Q: The target is the bacterial ribonuclease VapC: MILIDTSAWVEFLRDTGSPACIRVDASLDGDIATCHPVRMEVLAGARSDRHLRRLRGLLARATTLDTLASDSEDAASLYRTCRQHGETVRKLIDCLIGAHAIRAGVPVLHADADFDVLARHTALTVDGR

The starting nanobody, numbered sequentially like the target, is: QVQLVESGGGLVQAGGSLRLSCAASGFTRIPLFMGWYRQAPGKQRELVAAIFYGGDTEYADFVEGRFTISRGNAKNTVYLQMNSLSVEDTAVYYCATSKRFIDGIPPDYWGQGTQVTVSS

Backbone model:
Amino acid sequence: MILIDTSAWVEFLRDTGSPACIRVDASLDGDIATCHPVRMEVLAGARSDRHLRRLRGLLARATTLDTLASDSEDAASLYRTCRQHGETVRKLIDCLIGAHAIRAGVPVLHADADFDVLARHTALTVDGR
Amino acid sequence: QVQLVESGGGLVQAGGSLRLSCAASGFTRIPLFMGWYRQAPGKQRELVAAIFYGGDTEYADFVEGRFTISRGNAKNTVYLQMNSLSVEDTAVYYCATSKRFIDGIPPDYWGQGTQVTVSS
Repeated sequence: MILIDTSAWVEFLRDTGSPACIRVDASLDGDIATCHPVRMEVLAGARSDRHLRRLRGLLARATTLDTLASDSEDAASLYRTCRQHGETVRKLIDCLIGAHAIRAGVPVLHADADFDVLARHTALTVDGR
Repeated sequence: QVQLVESGGGLVQAGGSLRLSCAASGFTRIPLFMGWYRQAPGKQRELVAAIFYGGDTEYADFVEGRFTISRGNAKNTVYLQMNSLSVEDTAVYYCATSKRFIDGIPPDYWGQGTQVTVSS
């Protein structure tokens, strides 16, 4: 099972042809995960109610990793760990997404350097091949 | 190669029903979009019904609840159940699919079409 980050969804939805776009396309029929922070970011990008319905349908095929109270505290810990190694995760929400992935034991498919930072200093793994 | 083959067209009396089928091959994954379009003589091709990844459906206003799009048990088959047909429904019906579901972009792949003729 892989957790598809918002940055990878954006590559796929824009049909960019990037590595992340290709990996999302190849993964859609497989065992994919989402979480509430990713859902929030993807659905917030909807340009109309029609577009919102289509994005909901796309995400409905994924297994939802529910958010636990521990995830927000674990996210803060992930952020601080990276800082202690001299690197800053740019977006705290990426730490929250990372906390979901670590707790579930699943790699993150992404197109955002924040997850590379997290993977260097934490238990987070990335779908890299 | 993606290939789409329609079936189920024919002649039917007004008020009658038909069920159109589309068999798709050459897919490596479930398409994000599959739809039925129609083209009457002298008219532009128009959307009738669509089904999206995740099962959401959409219908043209002129359908007025008379038609239903659905997927078959095989994920590469879609149906259009057409009830309460009228002469205005006479057209060639096309199955279509796309790699993307960006609104307003024509489908990437089309079938050859199946004729539906509604007699009064």

A: All structures and changes in binding here are computed, not measured, and reflect how a structure prediction model rates each variant's interface.

Q: What does the first trial, Phe101Leu in the binder, do?

A: Phe101, in CDR3, rests against the target's Leu13, Arg54 and Leu58. The replacement is predicted to be tolerated, with no gain, so the starting design remains the incumbent. Of those partners, leucine keeps only Arg54, adding a backbone hydrogen bond to it that may offset the lost packing.

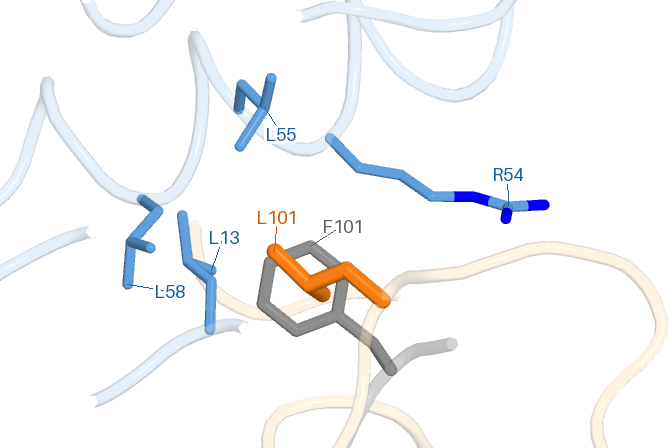
Phe101Leu is shown with the old side chain gray, the new one orange, and target Leu13, Arg54, Leu55 and Leu58 blue. The close-ups each come from a single predicted structure, whose polar contacts are dashed; a bond that most other predictions lack is treated as absent in the text.

Q: What about Phe52Thr/Glu58Arg in CDR2?

A: Phe52 lies against target Arg54, while Glu58 forms salt bridges with target Arg50 and Arg54. The pair is expected to reduce affinity sharply. No reliable binding pose emerges, though an arginine facing these arginines plausibly causes repulsion.

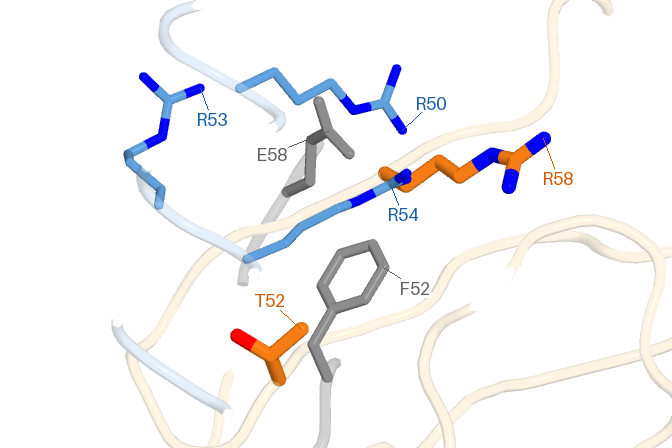
Phe52Thr/Glu58Arg is shown with target Arg50, Arg53 and Arg54.

Q: And Arg29Ser in CDR1?

A: Arg29 touches target Asp25, Leu28 and Asp29, forming a salt bridge with Asp25. Serine is predicted to be damaging. The variant cannot be placed with confidence, so loss of the charge pair is only a likely cause.

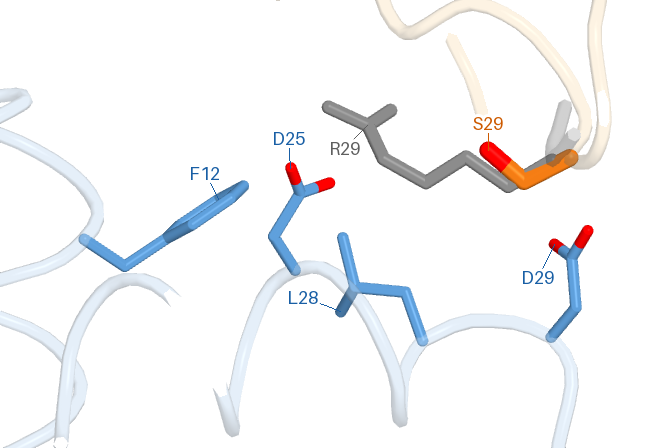
Arg29Ser is overlaid on the earlier pose, beside target Phe12, Asp25, Leu28 and Asp29.

Q: How does Tyr53Arg/Arg100Lys fare?

A: Tyr53, in CDR2, contacts target Leu58 and hydrogen-bonds to Arg61 and the Leu28 backbone. Arg100, in CDR3, pairs with target Asp15. Together the replacements are predicted to destabilize the complex greatly. The pose is uncertain, but a positive charge near target Arg61 may be unwelcome.

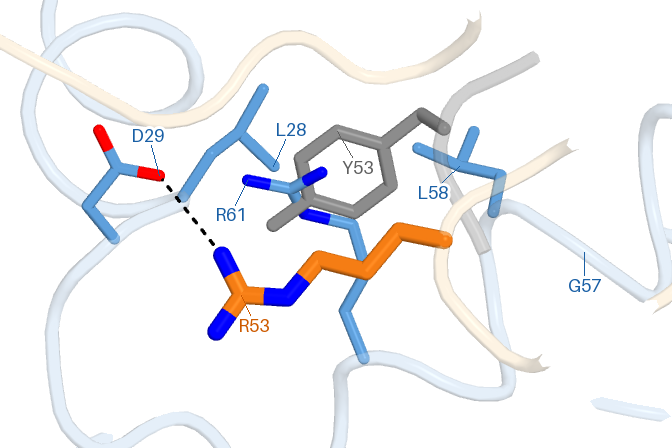
Tyr53Arg appears with target Leu28, Asp29, Gly57, Leu58 and Arg61.

Q: What happens with Phe33Met?

A: Phe33, in CDR1, has no consistent contact with the target. Methionine is expected to enhance affinity greatly, and this variant becomes the incumbent. Met33 makes no steady contact either, but binder Arg29 switches its salt bridge from target Asp25 to Asp15 and hydrogen-bonds to the target's Phe12 backbone. The effect may be indirect, through how the loop settles.

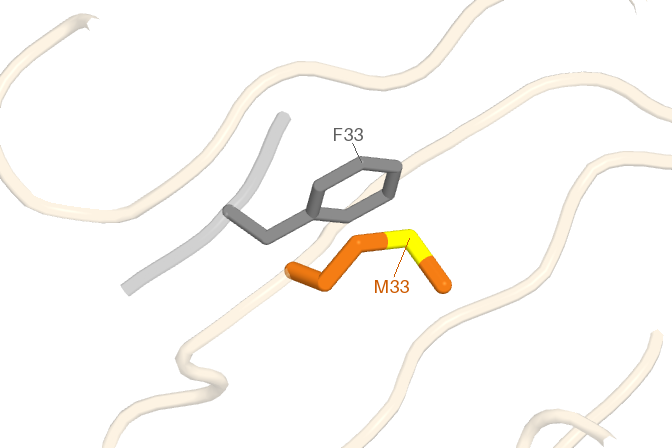
Phe33Met is shown with no target residue near enough to draw.

Q: With Met33 in place, what does Asp56Asn/Asp103Ser do?

A: Asp56, in CDR2, pairs with target Arg53 and Arg54, and Asp103, in CDR3, with target Arg50 and Arg54. The combination is predicted to be severely damaging. Asn56 hydrogen-bonds to the Arg53 backbone and Ser103 to Arg54, probably poor compensation for removing two negative charges from this basic patch.

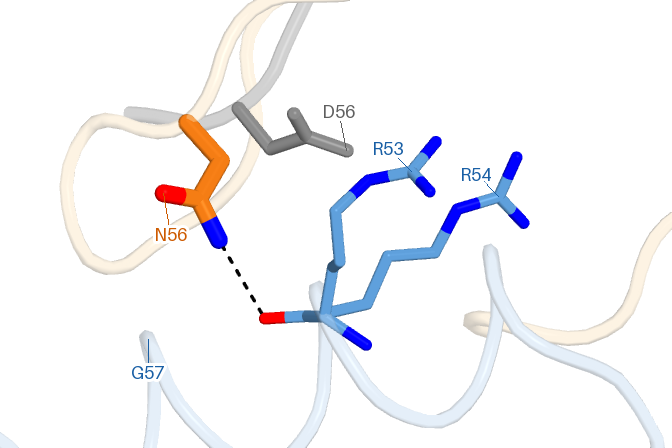
Asp56Asn is drawn beside target Arg53, Arg54 and Gly57.

Q: And Arg29Ser/Asp103Glu?

A: Arg29 now touches target Phe12, Asp15 and Asp25, while Asp103 bridges target Arg50 and Arg54. This trial is expected to reduce affinity. Ser29 only grazes Asp25, Glu103 pairs with Arg50 alone, and binder Lys99 loses its salt bridge to Asp15. Either replacement could be responsible.

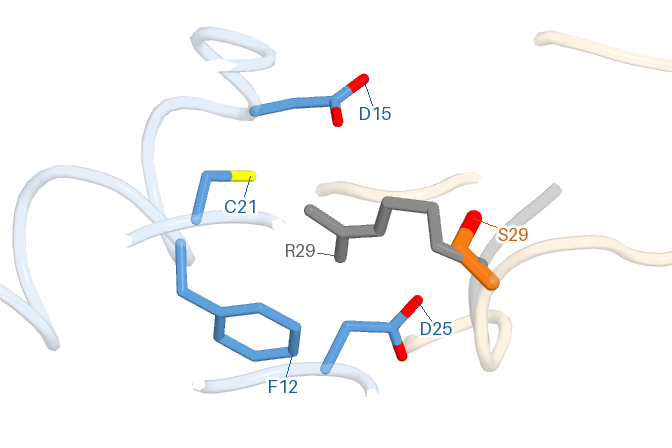
Arg29Ser is shown with target Phe12, Asp15, Cys21 and Asp25.

Q: What about Arg29Asn/Asp103Leu at the same positions?

A: The old contacts are the same, including both residues' salt bridges. These replacements are predicted to destabilize the complex strongly. Asn29 hydrogen-bonds to target Asp25, but Leu103 finds no lasting partner. Losing complementary charge in both loops probably accounts for the cost.

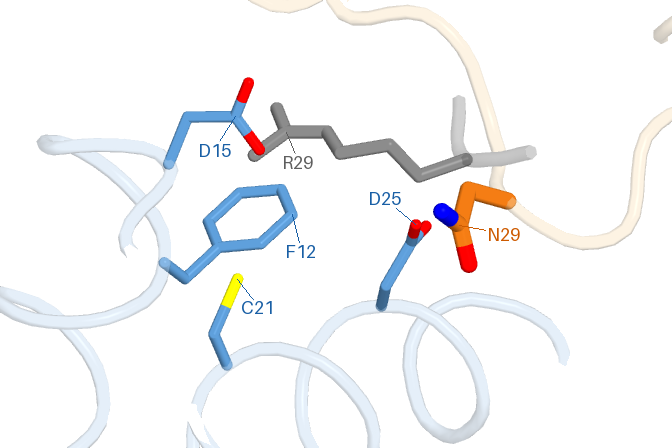
Arg29Asn appears with target Phe12, Asp15, Cys21 and Asp25.

Q: How does Leu32Thr compare with the incumbent?

A: Leu32, in CDR1, sits against target Phe12. Threonine is predicted to be damaging. The binder adopts a different pose, with Thr32 touching target Leu58 and hydrogen-bonding to Arg61. This suggests that the hydrophobic contact with Phe12 helps hold the original orientation.

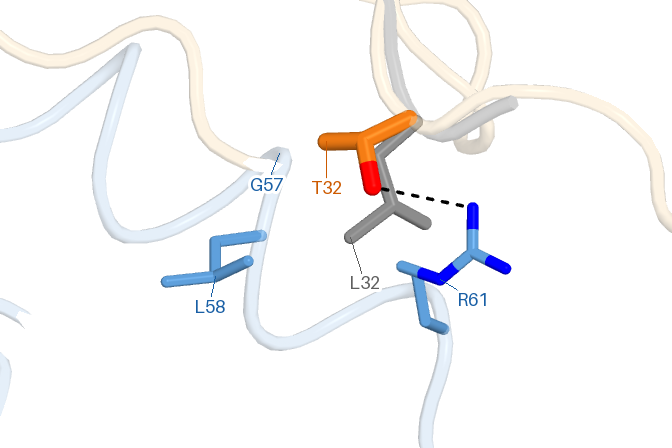
Leu32Thr is shown near target Gly57, Leu58 and Arg61, with the old binder overlaid on the new pose.

Q: What does Lys99Arg/Phe101Leu do in CDR3?

A: Lys99 pairs with target Asp15, and Phe101 lies against target Leu13, His51, Arg54, Leu55 and Leu58. Predicted to be advantageous, both replacements join the incumbent. Arg99 keeps the salt bridge, and Leu101 still touches Leu13 and Arg54. Binder Arg100 gains a hydrogen bond to the Leu13 backbone, and binder Arg29 regains its bridge to target Asp25 while leaving Phe12. Phe101Leu alone changes little in the starting design, which hints at a role for Arg99, but the backgrounds differ.

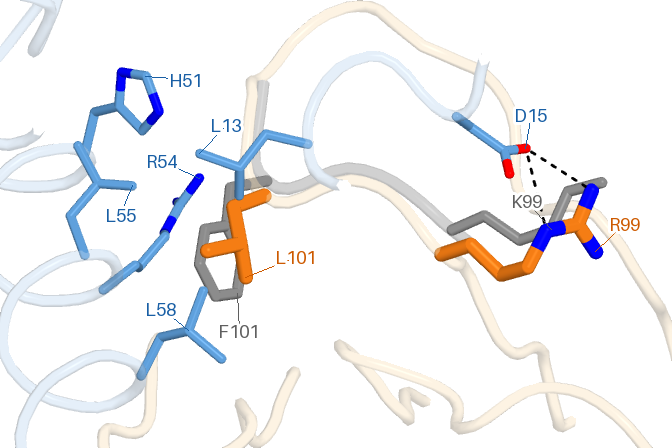
Lys99Arg/Phe101Leu is drawn with target Leu13, Asp15, His51, Arg54, Leu55 and Leu58.

Q: And Phe52Leu/Tyr53Phe?

A: Phe52 contacts target Arg54, and Tyr53 contacts target Leu58 and Arg61. Affinity is expected to stay about the same, so the incumbent stands. Leu52 still meets Arg54, while Phe53 touches target Leu28 and Arg61. Some salt bridges disappear elsewhere, perhaps balanced by new contacts such as binder Met33 against Arg54.

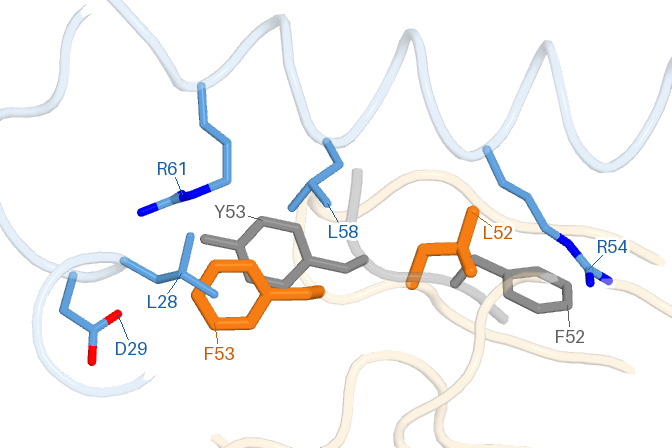
Phe52Leu/Tyr53Phe is shown with target Leu28, Asp29, Arg54, Leu58 and Arg61.

Q: What comes of Asp56Val?

A: Asp56 forms a salt bridge with target Arg53. Valine is predicted to stabilize the complex and is carried forward. It packs against Arg53, and binder Tyr53 gains a hydrogen bond to target Asp29, although binder Glu58 loses its bridge to target Arg50. Contact with the hydrocarbon part of arginine may be worth more here than a charge pair.

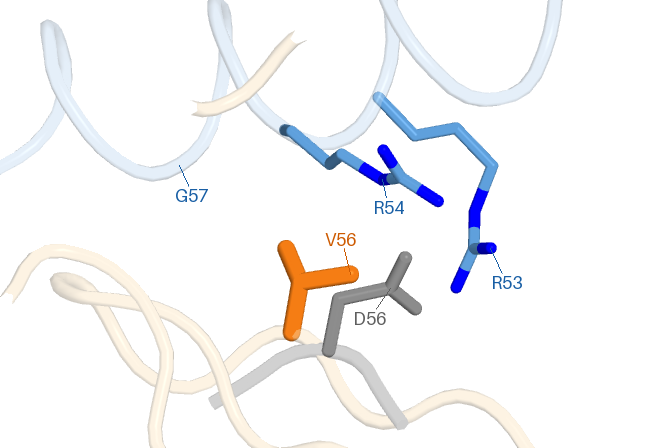
Asp56Val appears beside target Arg53, Arg54 and Gly57.

Q: What about Arg29Ser/Val56Asp?

A: Arg29 bridges target Asp15 and Asp25, and Val56 leans on target Arg53. The pair is expected to reduce affinity substantially. Asp56 restores its salt bridge, but Ser29 offers only a hydrogen bond to Asp25, and binder Tyr53 lets go of target Leu28 and Asp29. Both replacements probably contribute, given the earlier single changes at these positions.

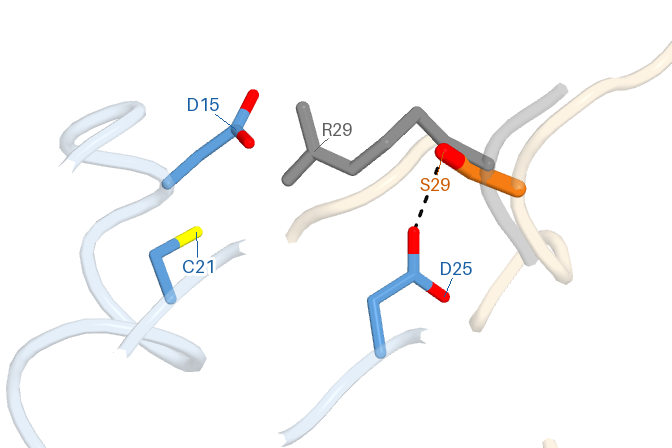
Arg29Ser is drawn with target Asp15, Cys21 and Asp25.

Q: How does Gly54Trp/Arg100Gln turn out?

A: Gly54, in CDR2, just brushes target Gly57 and Arg61. Arg100 touches target Arg14 and hydrogen-bonds to the Leu13 backbone. This trial is predicted to be highly damaging. Trp54 spreads over target Arg54, Gly57, Leu58 and Arg61, while binder Tyr53 loses the latter two and Gln100 scarcely reaches Leu13. Crowding by tryptophan, a loosened CDR3, or both may be at fault.

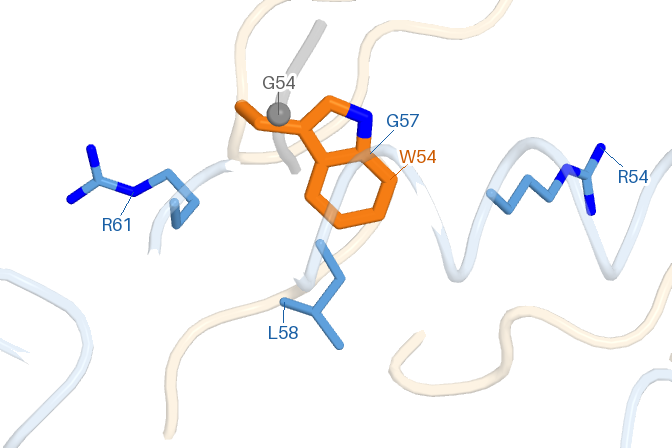
Gly54Trp is shown with target Arg54, Gly57, Leu58 and Arg61.

Q: And Ile102Leu?

A: Ile102, in CDR3, rests on target Arg47 and His51. Leucine is predicted to be tolerated but does not displace the incumbent. It keeps both contacts, suggesting that either branching pattern fits.

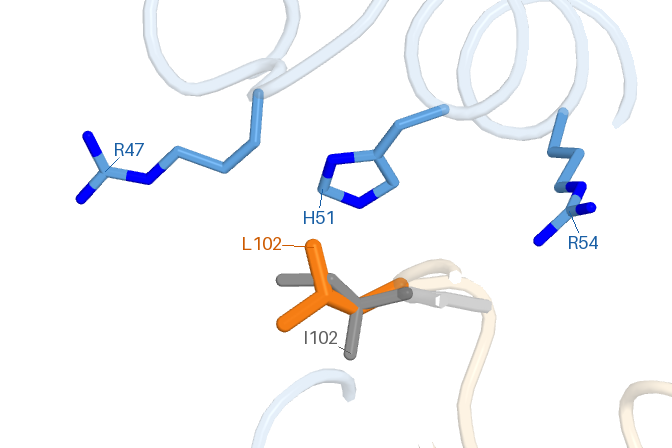
Ile102Leu appears with target Arg47, His51 and Arg54.

Q: What does Leu32Ile/Tyr53Phe do?

A: Leu32 touches target Phe12. Tyr53 lies against target Leu28, Leu58 and Arg61 and hydrogen-bonds to Asp29 and the Leu28 backbone. The replacements are predicted to destabilize the complex. Both residues keep their packing partners, but the hydrogen bonds vanish, as does a salt bridge from binder framework Lys75 to target Asp29. The hydroxyl may matter more now that it reaches Asp29, though Tyr53Phe is tolerated in the earlier pairing and isoleucine could be responsible.

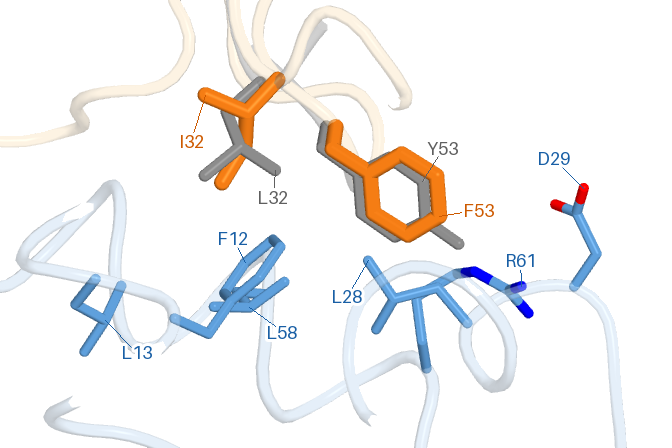
Leu32Ile/Tyr53Phe is drawn with target Phe12, Leu13, Leu28, Asp29, Leu58 and Arg61.

Q: What about Leu101Tyr?

A: Leu101 nestles among target Leu13, Arg54, Leu55 and Leu58, with a backbone hydrogen bond to Arg54. Tyrosine is expected to reduce affinity sharply. It keeps that bond but loses Leu13 and Leu55, and binder Arg100 detaches from target Leu13 and Arg14. Since phenylalanine fits in earlier designs, the polar hydroxyl seems a likelier problem than the ring.

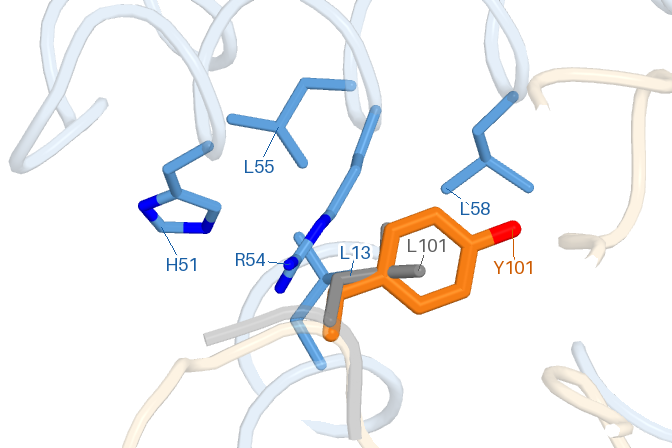
Leu101Tyr is shown with target Leu13, His51, Arg54, Leu55 and Leu58.

Q: Which design ranks best overall?

A: The one carrying Phe33Met/Asp56Val/Lys99Arg/Phe101Leu, a set expected to enhance affinity greatly over the start: QVQLVESGGGLVQAGGSLRLSCAASGFTRIPLMMGWYRQAPGKQRELVAAIFYGGVTEYADFVEGRFTISRGNAKNTVYLQMNSLSVEDTAVYYCATSRRLIDGIPPDYWGQGTQVTVSS

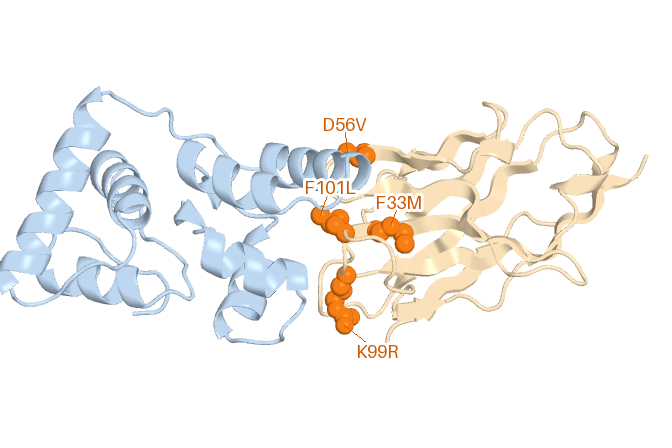
The final complex shows the target in pale blue and the binder in pale orange, with side chains that differ from the start as orange spheres.

Q: What does this target want from a binder?

A: The predictions favor matched charges around a hydrophobic center. Binder Arg29 and Arg99 meet the acidic patch of target Asp15 and Asp25, while binder Glu58 and Asp103 face target Arg50 and Arg54. Between them, the binder does well with leucine at 32 against target Phe12, and leucine or phenylalanine at 101 among the target's leucines.

They also favor binder Tyr53 for packing and hydrogen bonds, Arg100 against the target's Leu13 backbone, valine over aspartate at 56, and methionine at 33, which seems to act indirectly. Binder position 102 accepts isoleucine or leucine.

The changes to avoid in the binder are short polar residues at 29 or 32 and tyrosine at 101. On the less direct evidence of paired replacements, the predictions also disfavor arginine at 53 or 58, tryptophan at 54, and loss of the negative charge at 103.